# Antibody design against a DUF167 domain-containing protein from the Patescibacteria group

Target sequence: MEQTTYIHVRVSTKGRSESIEKKKDTYYITVKEKPERGAANKRVREILAQTLHGNPKEFRLVKGGTSPSKTYLFTNHSHHEN

Starting antibody Fv, numbered sequentially along each chain: VH: DVQLQESGPSLVKPSQTLSLTCSVTGDSISTGNWSWIRKFPGNRLEYMGYVLSRGAKGYNPSLKSRISITRDTSKNQYYLDLNSVTTEDTATYYCANLNKDYWGQGTLVTVSA VL: DIVLTQSPATLSVTPGNSVSLSCRASQSVHTRLHWYQQKSHESPRLLIKAASTLVSGIPSRFSGSGSGTDFTLSINSVETEDFGMYFCQQIQGFPVTFGGGTKLEIK

The two are predicted to dock like this:
């Protein structure tokens, strides 16, 4: 059975350096990508996957598409990665 | 075969900066999650933080602004700097890539006056 | 941080007997929990990933079970090379955290 968790993110687009910091229940993520449609979201998913040791496809944006405040659904599988 | 090797001083004085190097052979640090983990006397393990291939960094809040993890992809090395150390920072330090199950052999760093 | 509590702290066993080691999480980690063995002066060795998946090359006498907050590492018929420290590790939340360890020693 799949297990799911909501991941709350605040995104900054700066274009200089990337970072991630967790404060309480929110990840504060800075990406280099401009706030173009889809580009920042794709990079945030990659950073979350590397940080939480998962696959980008396990993180689906469910709230805040064009907003800096975003919510991702993290689908926790009990499978190994190949 | 992939090898991670920690190097740096084994003794550091309080208030100084502890600086370590992880040299990686057999795989490239240009992708993946490259981390530092330490084991205190008494066998408590602490994840310190990581750097990603594009330079994104995530640090354990317990280390706040004292920690810096950086990389040099041309040398295939990444680094730990821990500022303002105290005797409580005495530990065995490991470099690791948890996604690939890579671990260095560890290096003991003692913080003593 | 997600706290992992391992029990017992020390487990004395005669080779050939079976043992179970406990790891409890302060909040659900689903199945994103790994088990490591660490012998003196060695780096940690991954035994079980994702709560129950035996890592290639690890003897089948090791097994893992559990999900959510309660996890068990079982060693069926302990061998002399199994003595050492055992740690659980969660990767559900950042930072990654480890349990305090269980020392498996000869009785």
């Amino acid at each position: 059975m799949e297990q799911t968790t909501y991941i709350h993110v605040r995104v900054s687009t700066k274009g200089r350096s990337e970072s991630i910091e967790k404060k309480k229940d929110t990840y504060y993520i800075t990406v280099k990508e401009k706030p173009e449609r889809g580009a920042a979201n794709k990079r945030v998913r990659e950073i979350l996957a590397q940080t939480l040791h998962g696959n980008p496809k396990e993180f689906r944006l469910v709230k805040g598409g064009t907003s800096p405040s975003k919510t991702y659904l993290f689908t926790n599988h009990s499978h190994h990665e190949n | 075969d992939v090898q991670l090797q920690e190097s740096g001083p084994s003794l550091v004085k309080p208030s100084q900066t502890l600086s370590l190097t992880c040299s990686v052979t057999g795989d490239s640090i240009s992708t993946g999650n490259w981390s530092w983990i330490r084991k205190f006397p008494g066998n408590r393990l602490e994840y310190m933080g990581y750097v990603l291939s594009r330079g994104a960094k995530g640090y354990n809040p317990s280390l706040k602004s004292r920690i810096s993890i950086t990389r040099d992809t041309s040398k295939n090395q990444y680094y730990l700097d821990l500022n303002s150390v105290t005797t409580e920072d005495t530990a065995t330090y490991y470099c690791a890539n948890l996604n690939k199950d890579y671990w260095g052999q560890g290096t003991l760093v003692t913080v003593s006056a | 941080d997600i706290v992992l509590t391992q029990s017992p702290a020390t487990l004395s066993v005669t080779p050939g007997n079976s043992v179970s080691l406990s790891c409890r999480a302060s909040q659900s980690v689903h199945t994103r929990l790994h088990w490591y063995q660490q012998k003196s002066h060695e780096s940690p060795r991954l035994l079980i990933k994702a709560a129950s998946t035996l890592v290639s090359g690890i003897p089948s006498r090791f097994s893992g079970s559990g999900s959510g907050t309660d996890f068990t590492l079982s060693i069926n018929s302990v061998e002399t090379e199994d003595f050492g420290m055992y740690f659980c590790q969660q990767i559900q939340g950042f930072p990654v955290t480890f349990g305090g360890g269980t020392k498996l020693e000869i009785k």

All structures and binding outcomes here are computed predictions, not laboratory measurements.

## Round 1

What happens when heavy-chain Asn33 goes to Thr and Arg54 to Ile?

Prediction: A large loss, so the starting design remains the baseline. In the baseline, Asn33 in CDR-H1 hydrogen-bonds to the backbone of target Gln50, and Arg54 in CDR-H2 forms a salt bridge with target Glu33. Isoleucine cannot supply that charge, but the mutant has no reliable modelled placement, leaving the cause uncertain.

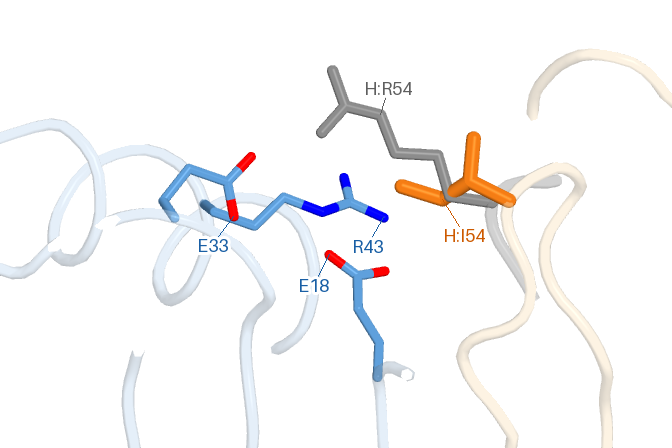
Heavy-chain Arg54 to Ile, with the old side chain gray, the new one orange, and target Glu18, Glu33 and Arg43 blue. These views use one predicted model apiece and draw its polar contacts as dashes; a bond that most other predictions lack is treated as absent in the text.

## Round 2

How does the design fare with heavy-chain Leu98 to Lys and Asn99 to Trp, plus light-chain Phe94 to Leu?

Prediction: It is expected to bind far more weakly, and the baseline stays. The mutations disturb both CDR3 loops, where Leu98 grazes target His53, Asn99 hydrogen-bonds to it, and Phe94 rests against target Tyr27 and Thr51. The new complex is too uncertain to interpret.

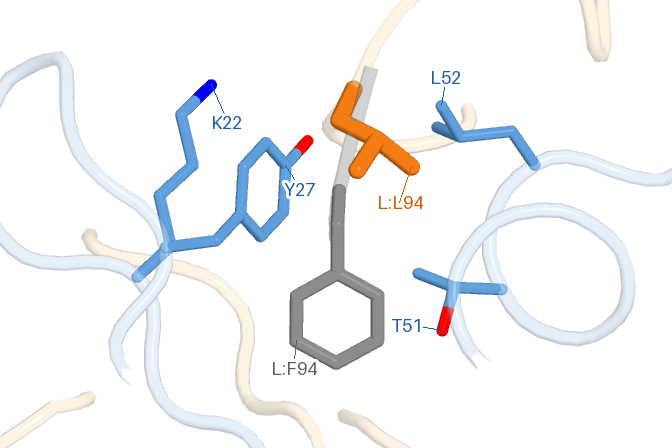
Light-chain Phe94 to Leu, with target Tyr27 and Thr51.

## Round 3

What follows from heavy-chain Leu52 to Ile with light-chain Gly93 to Ser?

Prediction: A gain, making this the new baseline. Like leucine, Ile52 lies against the target helix at Ile47 and Gln50. Ser93 in CDR-L3 adds a hydrogen bond to target Lys22 that glycine, lacking a side chain, did not make. Heavy-chain Ser53 also picks up bonds to target Arg43, so either mutation could contribute.

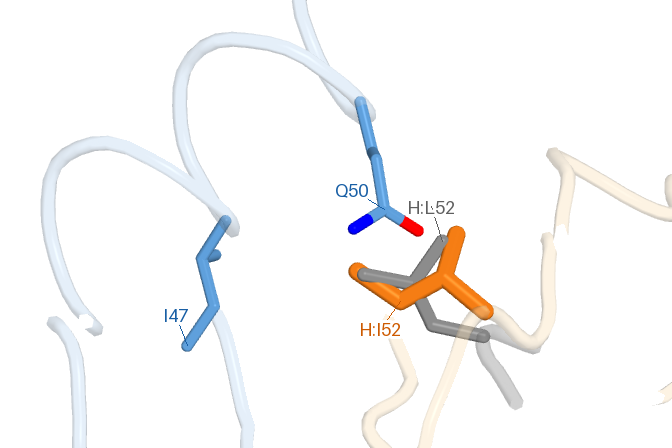
Heavy-chain Leu52 to Ile, with target Ile47 and Gln50.

## Round 4

What about heavy-chain Ile52 to Leu and Asn99 to Arg, with light-chain His30 to Tyr?

Prediction: This design is predicted to bind more tightly and becomes the baseline. Arg99 in CDR-H3 gives up asparagine's hydrogen bond to target His53 but still packs there, and bonds to target Gln50 and the Gly54 backbone. Tyr30 in CDR-L1 covers target Gln3 and Thr5, while Leu52 loses contact with target Ile47. Arginine's reach may help, though no mutation is isolated.

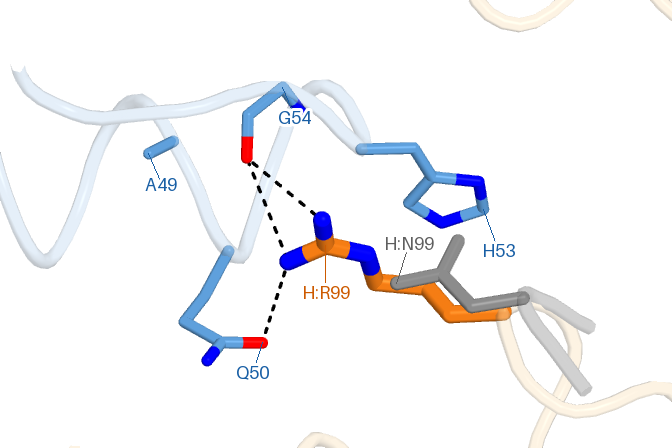
Heavy-chain Asn99 to Arg, with target Gln50, His53 and Gly54.

## Round 5

How does heavy-chain Gly58 to Met combine with light-chain Tyr30 to Ser and Thr53 to Arg?

Prediction: The result is a loss, and the baseline holds. Met58 spreads over target Ile20, Glu21, Lys22 and Tyr27, but neighboring heavy-chain Lys57 loses its backbone hydrogen bonds to target Glu18 and Ile20. The added bulk may push CDR-H2 off that strand. Ser30 stops packing against target Thr5, and Arg53 remains peripheral.

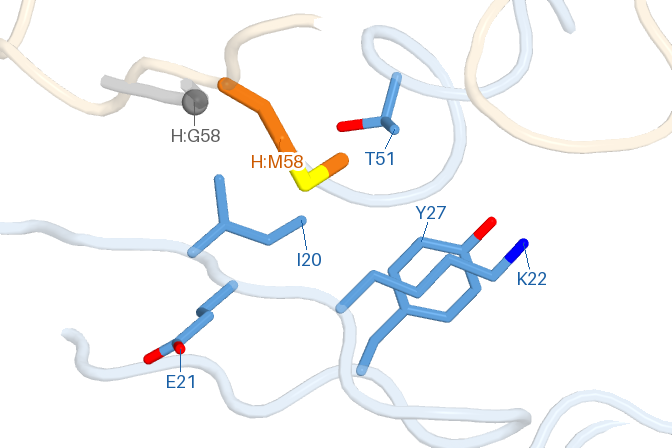
Heavy-chain Gly58 to Met, with target Ile20, Glu21, Lys22 and Tyr27.

## Round 6

What comes of heavy-chain Arg99 to Tyr, with light-chain Ala50 to Thr and Ser93 to Asp?

Prediction: Binding is modelled as much weaker, so all three are dropped. Tyr99 meets target His53 and His80 but lacks arginine's hydrogen bonds to target Gln50 and Gly54, a possible cost. Asp93 forms a salt bridge with target Lys22, which does not rescue the combination. Thr50, like alanine, only brushes the target.

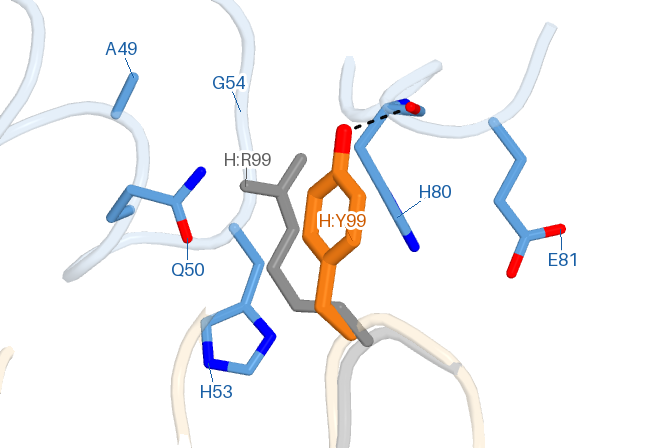
Heavy-chain Arg99 to Tyr, with target Gln50, His53, Gly54 and His80.

## Round 7

What is the effect of heavy-chain Asn33 to Tyr and Leu52 to Asp?

Prediction: Little changes, and the baseline stays. Tyr33 preserves the hydrogen bond to the backbone of target Gln50. Asp52 adds a bond to Gln50 and a salt bridge with target Arg43, while heavy-chain Arg99 loses its own Gln50 bond. The cost of stripping water from a charged group may offset the new pairing.

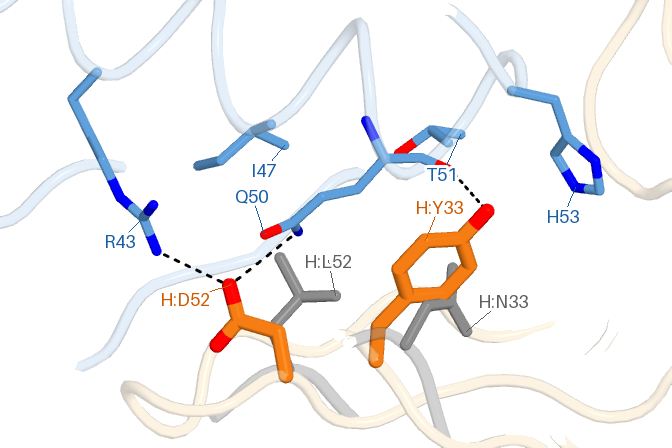
Heavy-chain Leu52 to Asp and Asn33 to Tyr, with target Arg43 and Gln50.

## Round 8

And heavy-chain Leu52 to Ser with light-chain Gln92 to His?

Prediction: The two designs come out about level, and the baseline is kept. Ser52 still touches target Gln50, suggesting that this position need not be large or hydrophobic. His92, like glutamine, makes only glancing contact near target Thr5 and Leu52.

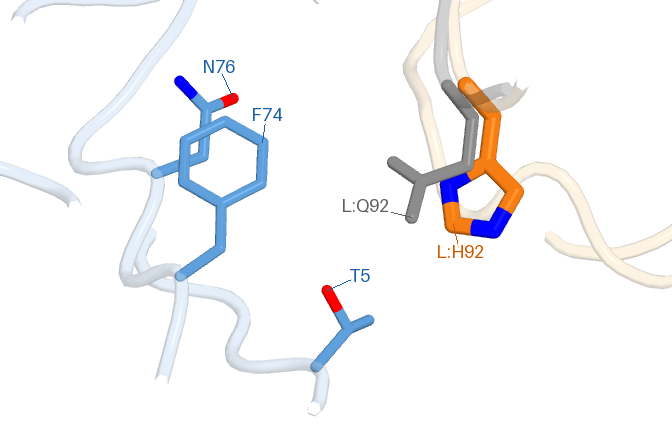
Light-chain Gln92 to His, with target Thr5, Phe74 and Asn76.

## Round 9

What happens with heavy-chain Leu52 to Ile and light-chain Ser93 to Gly?

Prediction: There is no clear difference, so neither is adopted. Ile52 regains target Ile47, while Gly93 gives up the hydrogen bond to target Lys22. These effects may cancel, or both may be small.

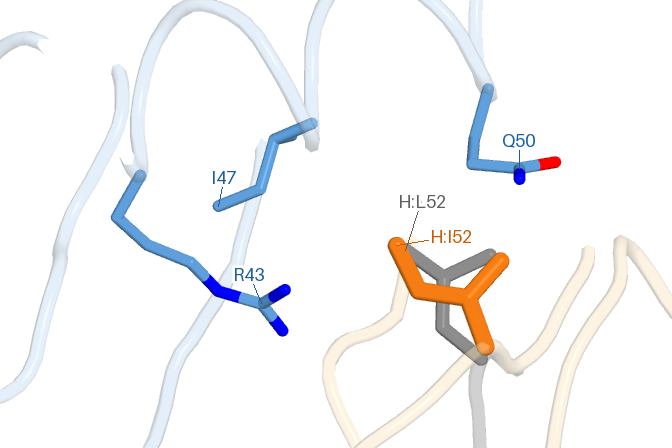
Heavy-chain Leu52 to Ile, with target Arg43, Ile47 and Gln50.

## Round 10

How do heavy-chain Gly55 to Arg, Gly58 to Ala and Arg99 to Gly fare together?

Prediction: They give a large predicted loss and are discarded. Gly99 has no side chain to pack against target His53 or bond to target Gln50 and Gly54. Arg55 and Ala58 add little contact, and heavy-chain Lys57 loses its backbone bond to target Glu18. Both an emptied CDR-H3 site and a less flexible CDR-H2 could be responsible.

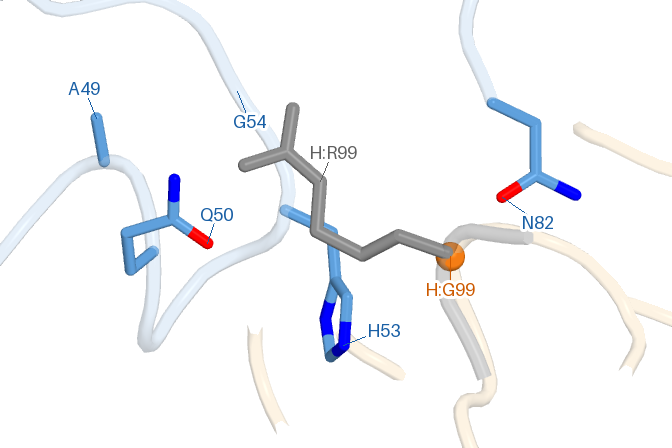
Heavy-chain Arg99 to Gly, with target Gln50, His53 and Gly54.

## Round 11

What follows from heavy-chain Asn33 to Gln and Tyr50 to Val?

Prediction: The pair is predicted to bind more tightly and becomes the baseline. The longer Gln33 hydrogen-bonds to target His53 instead of the Gln50 backbone. Val50 gives up tyrosine's packing on target Ile20 and Thr51 and its bond to Thr51. Meanwhile, heavy-chain Ser53 gains bonds to target Arg43 and Gln50, so removing the ring may let CDR-H2 settle against the helix.

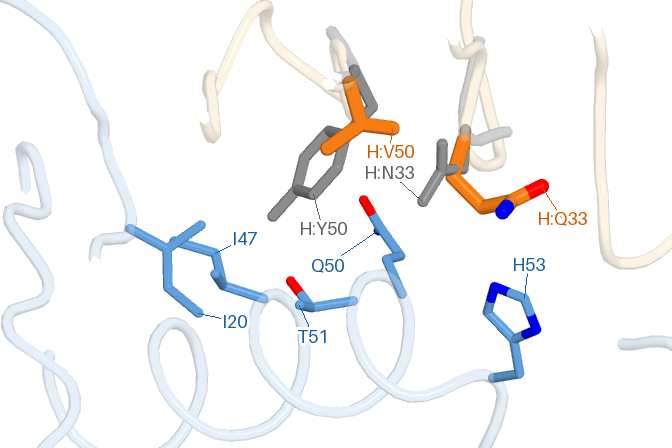
Heavy-chain Asn33 to Gln and Tyr50 to Val, with target Ile20, Gln50, Thr51 and His53.

## Round 12

What about heavy-chain Gly32 to Ala and Gly58 to Arg, plus light-chain Phe94 to Tyr?

Prediction: A steep loss leaves the baseline in place. The two glycines lie near target Gln50 and Ile20, respectively, and Phe94 packs against target Tyr27 and Thr51. Every mutation adds bulk, so crowding is plausible, but no dependable model of the complex emerges to confirm it.

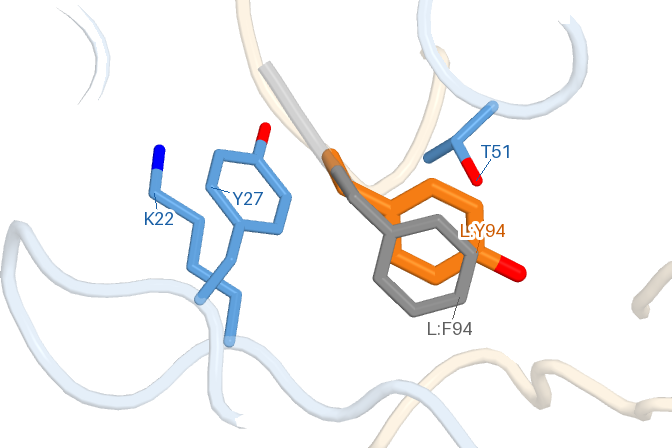
Light-chain Phe94 to Tyr, with target Lys22, Tyr27 and Thr51.

## Round 13

How does CDR-H2 respond to heavy-chain Ser53 to His, Arg54 to Tyr and Gly58 to Ala?

Prediction: The design is expected to bind more weakly and is set aside. His53 retains backbone bonds to target Arg43 and Gln50 but loses serine's side-chain bonds. Tyr54 avoids a like charge beside Arg43, yet forfeits salt bridges to target Glu18 and Glu33, which may matter more. Ala58 still only skims target Ile20.

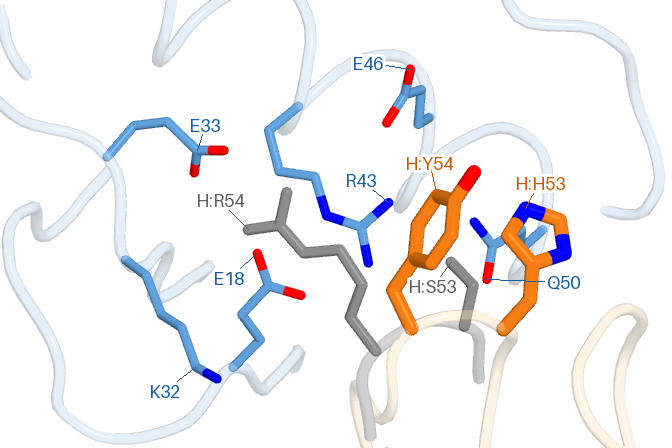
Heavy-chain Ser53 to His and Arg54 to Tyr, with target Glu18, Glu33, Arg43 and Gln50.

## Round 14

What if heavy-chain Arg99 goes back to Asn and light-chain Tyr30 to His?

Prediction: Binding is modelled as essentially unchanged, and the baseline stands. Asn99 loses arginine's contacts with target Gly54, Glu81 and Asn82. However, His30 hydrogen-bonds to target Gln3 and Thr5, and heavy-chain Leu98 packs against target His53. These may compensate; in this setting, arginine is not indispensable.

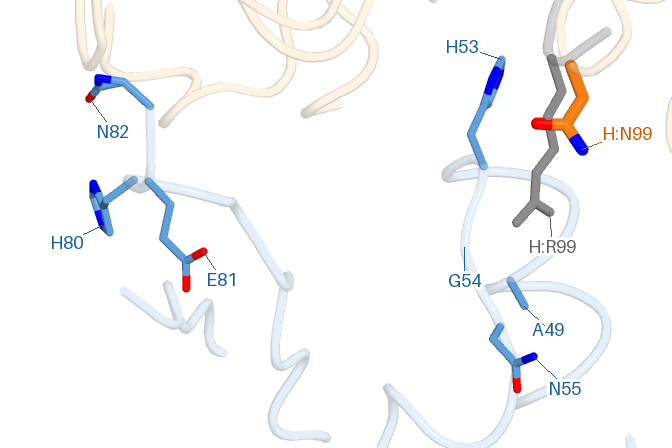
Heavy-chain Arg99 to Asn, with target His53, Gly54, Glu81 and Asn82.

## Round 15

What comes of heavy-chain Ser53 to Leu with light-chain Tyr30 to Leu?

Prediction: Neither a gain nor a loss is evident, so the baseline continues. Leu53 keeps the backbone bonds to target Arg43 and Gln50, suggesting that serine's hydroxyl is optional. Leu30 exchanges packing on target Gln3 and Thr5 for packing on target Phe74 and Asn76.

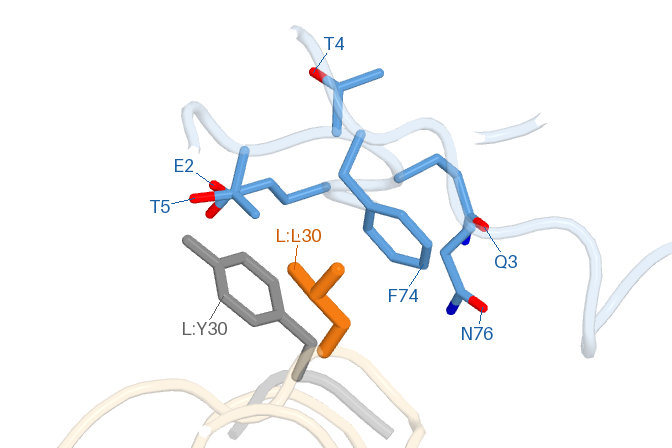
Light-chain Tyr30 to Leu, with target Gln3, Thr5, Phe74 and Asn76.

## Round 16

What is the effect of heavy-chain Ala56 to Arg and Arg99 to Lys?

Prediction: The pair is predicted to bind much more weakly and is dropped. Arg56 forms salt bridges with target Glu18 and Glu46 but brings another positive charge near target Arg43, which loses its bonds to heavy-chain Ser53. Lys99 keeps the bond to target Gly54 but no longer packs on target Glu81 and Asn82. Since Asn99 also lacks that packing, disruption around position 56 is a reasonable suspect.

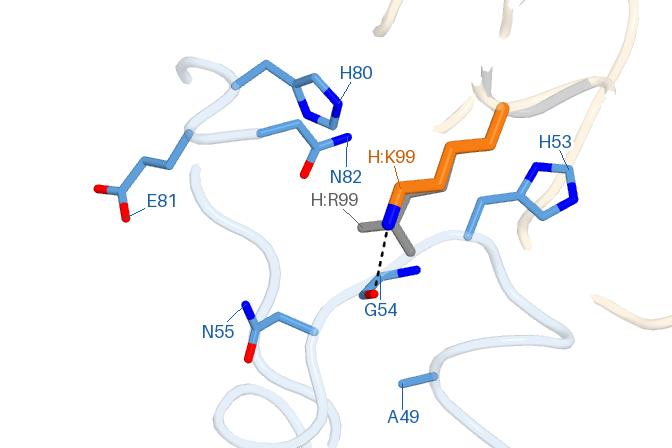
Heavy-chain Arg99 to Lys, with target His53, Gly54, Glu81 and Asn82.

## Round 17

How does heavy-chain Ala56 to Leu combine with light-chain Arg32 to Tyr?

Prediction: A loss, with the baseline retained. Leu56 extends alanine's contact with target Glu18 to Ser19, Ile20 and Ile47. Tyr32 loses arginine's hydrogen bonds to target Leu52 and Asn76 and packs against target Gln3, which light-chain Tyr30 and Thr31 release. Either bulky replacement may unsettle its loop.

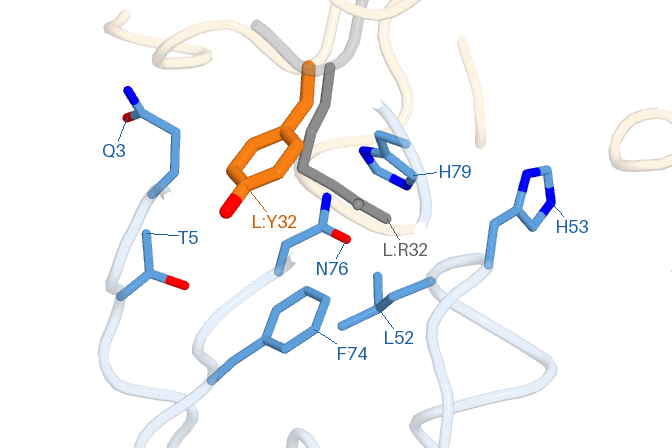
Light-chain Arg32 to Tyr, with target Gln3, Leu52, Phe74 and Asn76.

## Round 18

What happens with light-chain Arg32 to Ile and Ser93 to Thr?

Prediction: The design performs about as before, and the baseline stays. Ile32 loses the hydrogen bonds to target Leu52 and Asn76, and Thr93 loses the one to target Lys22. The contacts do not readily explain this tolerance, but it suggests that lost Arg32 bonds alone do not account for round 17.

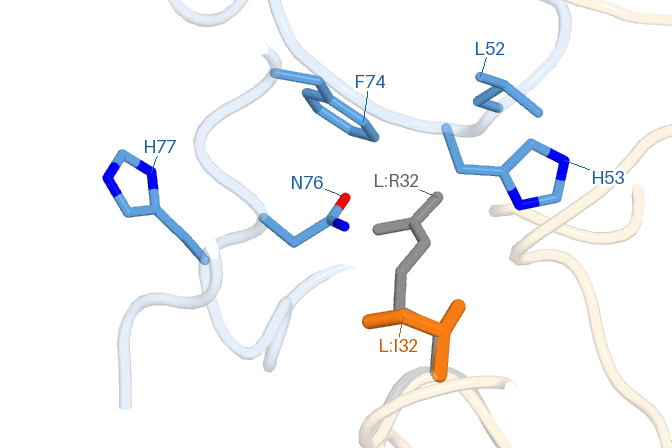
Light-chain Arg32 to Ile, with target Leu52, Phe74 and Asn76.

## The resulting design

The best design overall comes from round 11 and is predicted to bind far more tightly than the start, with a confidently modelled interface. It carries heavy-chain Gln33, Val50 and Arg99, and light-chain Tyr30 and Ser93.

Final sequence: VH: DVQLQESGPSLVKPSQTLSLTCSVTGDSISTGQWSWIRKFPGNRLEYMGVVLSRGAKGYNPSLKSRISITRDTSKNQYYLDLNSVTTEDTATYYCANLRKDYWGQGTLVTVSA VL: DIVLTQSPATLSVTPGNSVSLSCRASQSVYTRLHWYQQKSHESPRLLIKAASTLVSGIPSRFSGSGSGTDFTLSINSVETEDFGMYFCQQIQSFPVTFGGGTKLEIK

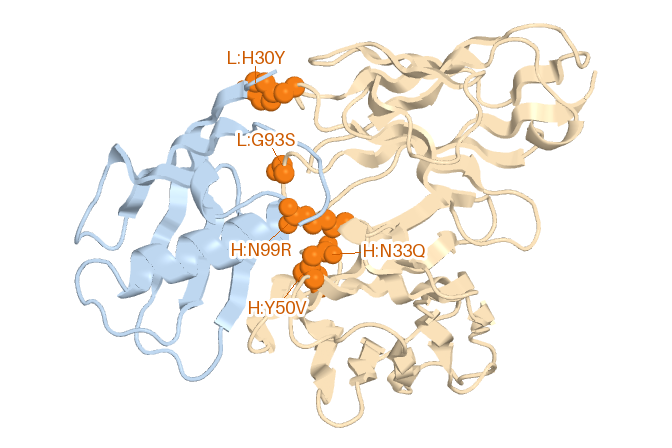
The whole final complex, with the target pale blue, the antibody pale orange, and side chains that differ from the start as orange spheres.

## What this target wants

Because mutations come in groups, these preferences are inferences. The predictions favor a heavy-chain CDR-H2 that fits closely against the target's helix and neighboring strand. Positively charged Arg54 pairs with target Glu18 and Glu33, while the backbones of Ser53 and Lys57 bond to the helix and strand, respectively. Small Ala56 and Gly58 appear to preserve this fit: every design enlarging either shows a predicted loss.

Around target His53, the predictions favor polar heavy-chain Gln33, introduced together with compact Val50, and Arg or Asn at heavy-chain 99. Trp, Tyr, Gly and Lys at 99 appear only in large predicted losses. Against target Tyr27 and Thr51, they favor keeping the aromatic ring of light-chain Phe94 unaltered.

Heavy-chain 52 and light-chain 30 accept varied side chains, and light-chain 93 tolerates Gly, Ser or Thr. The predictions argue against crowding CDR-H2, placing more positive charge near target Arg43, or adding contacts at the expense of backbone hydrogen bonds.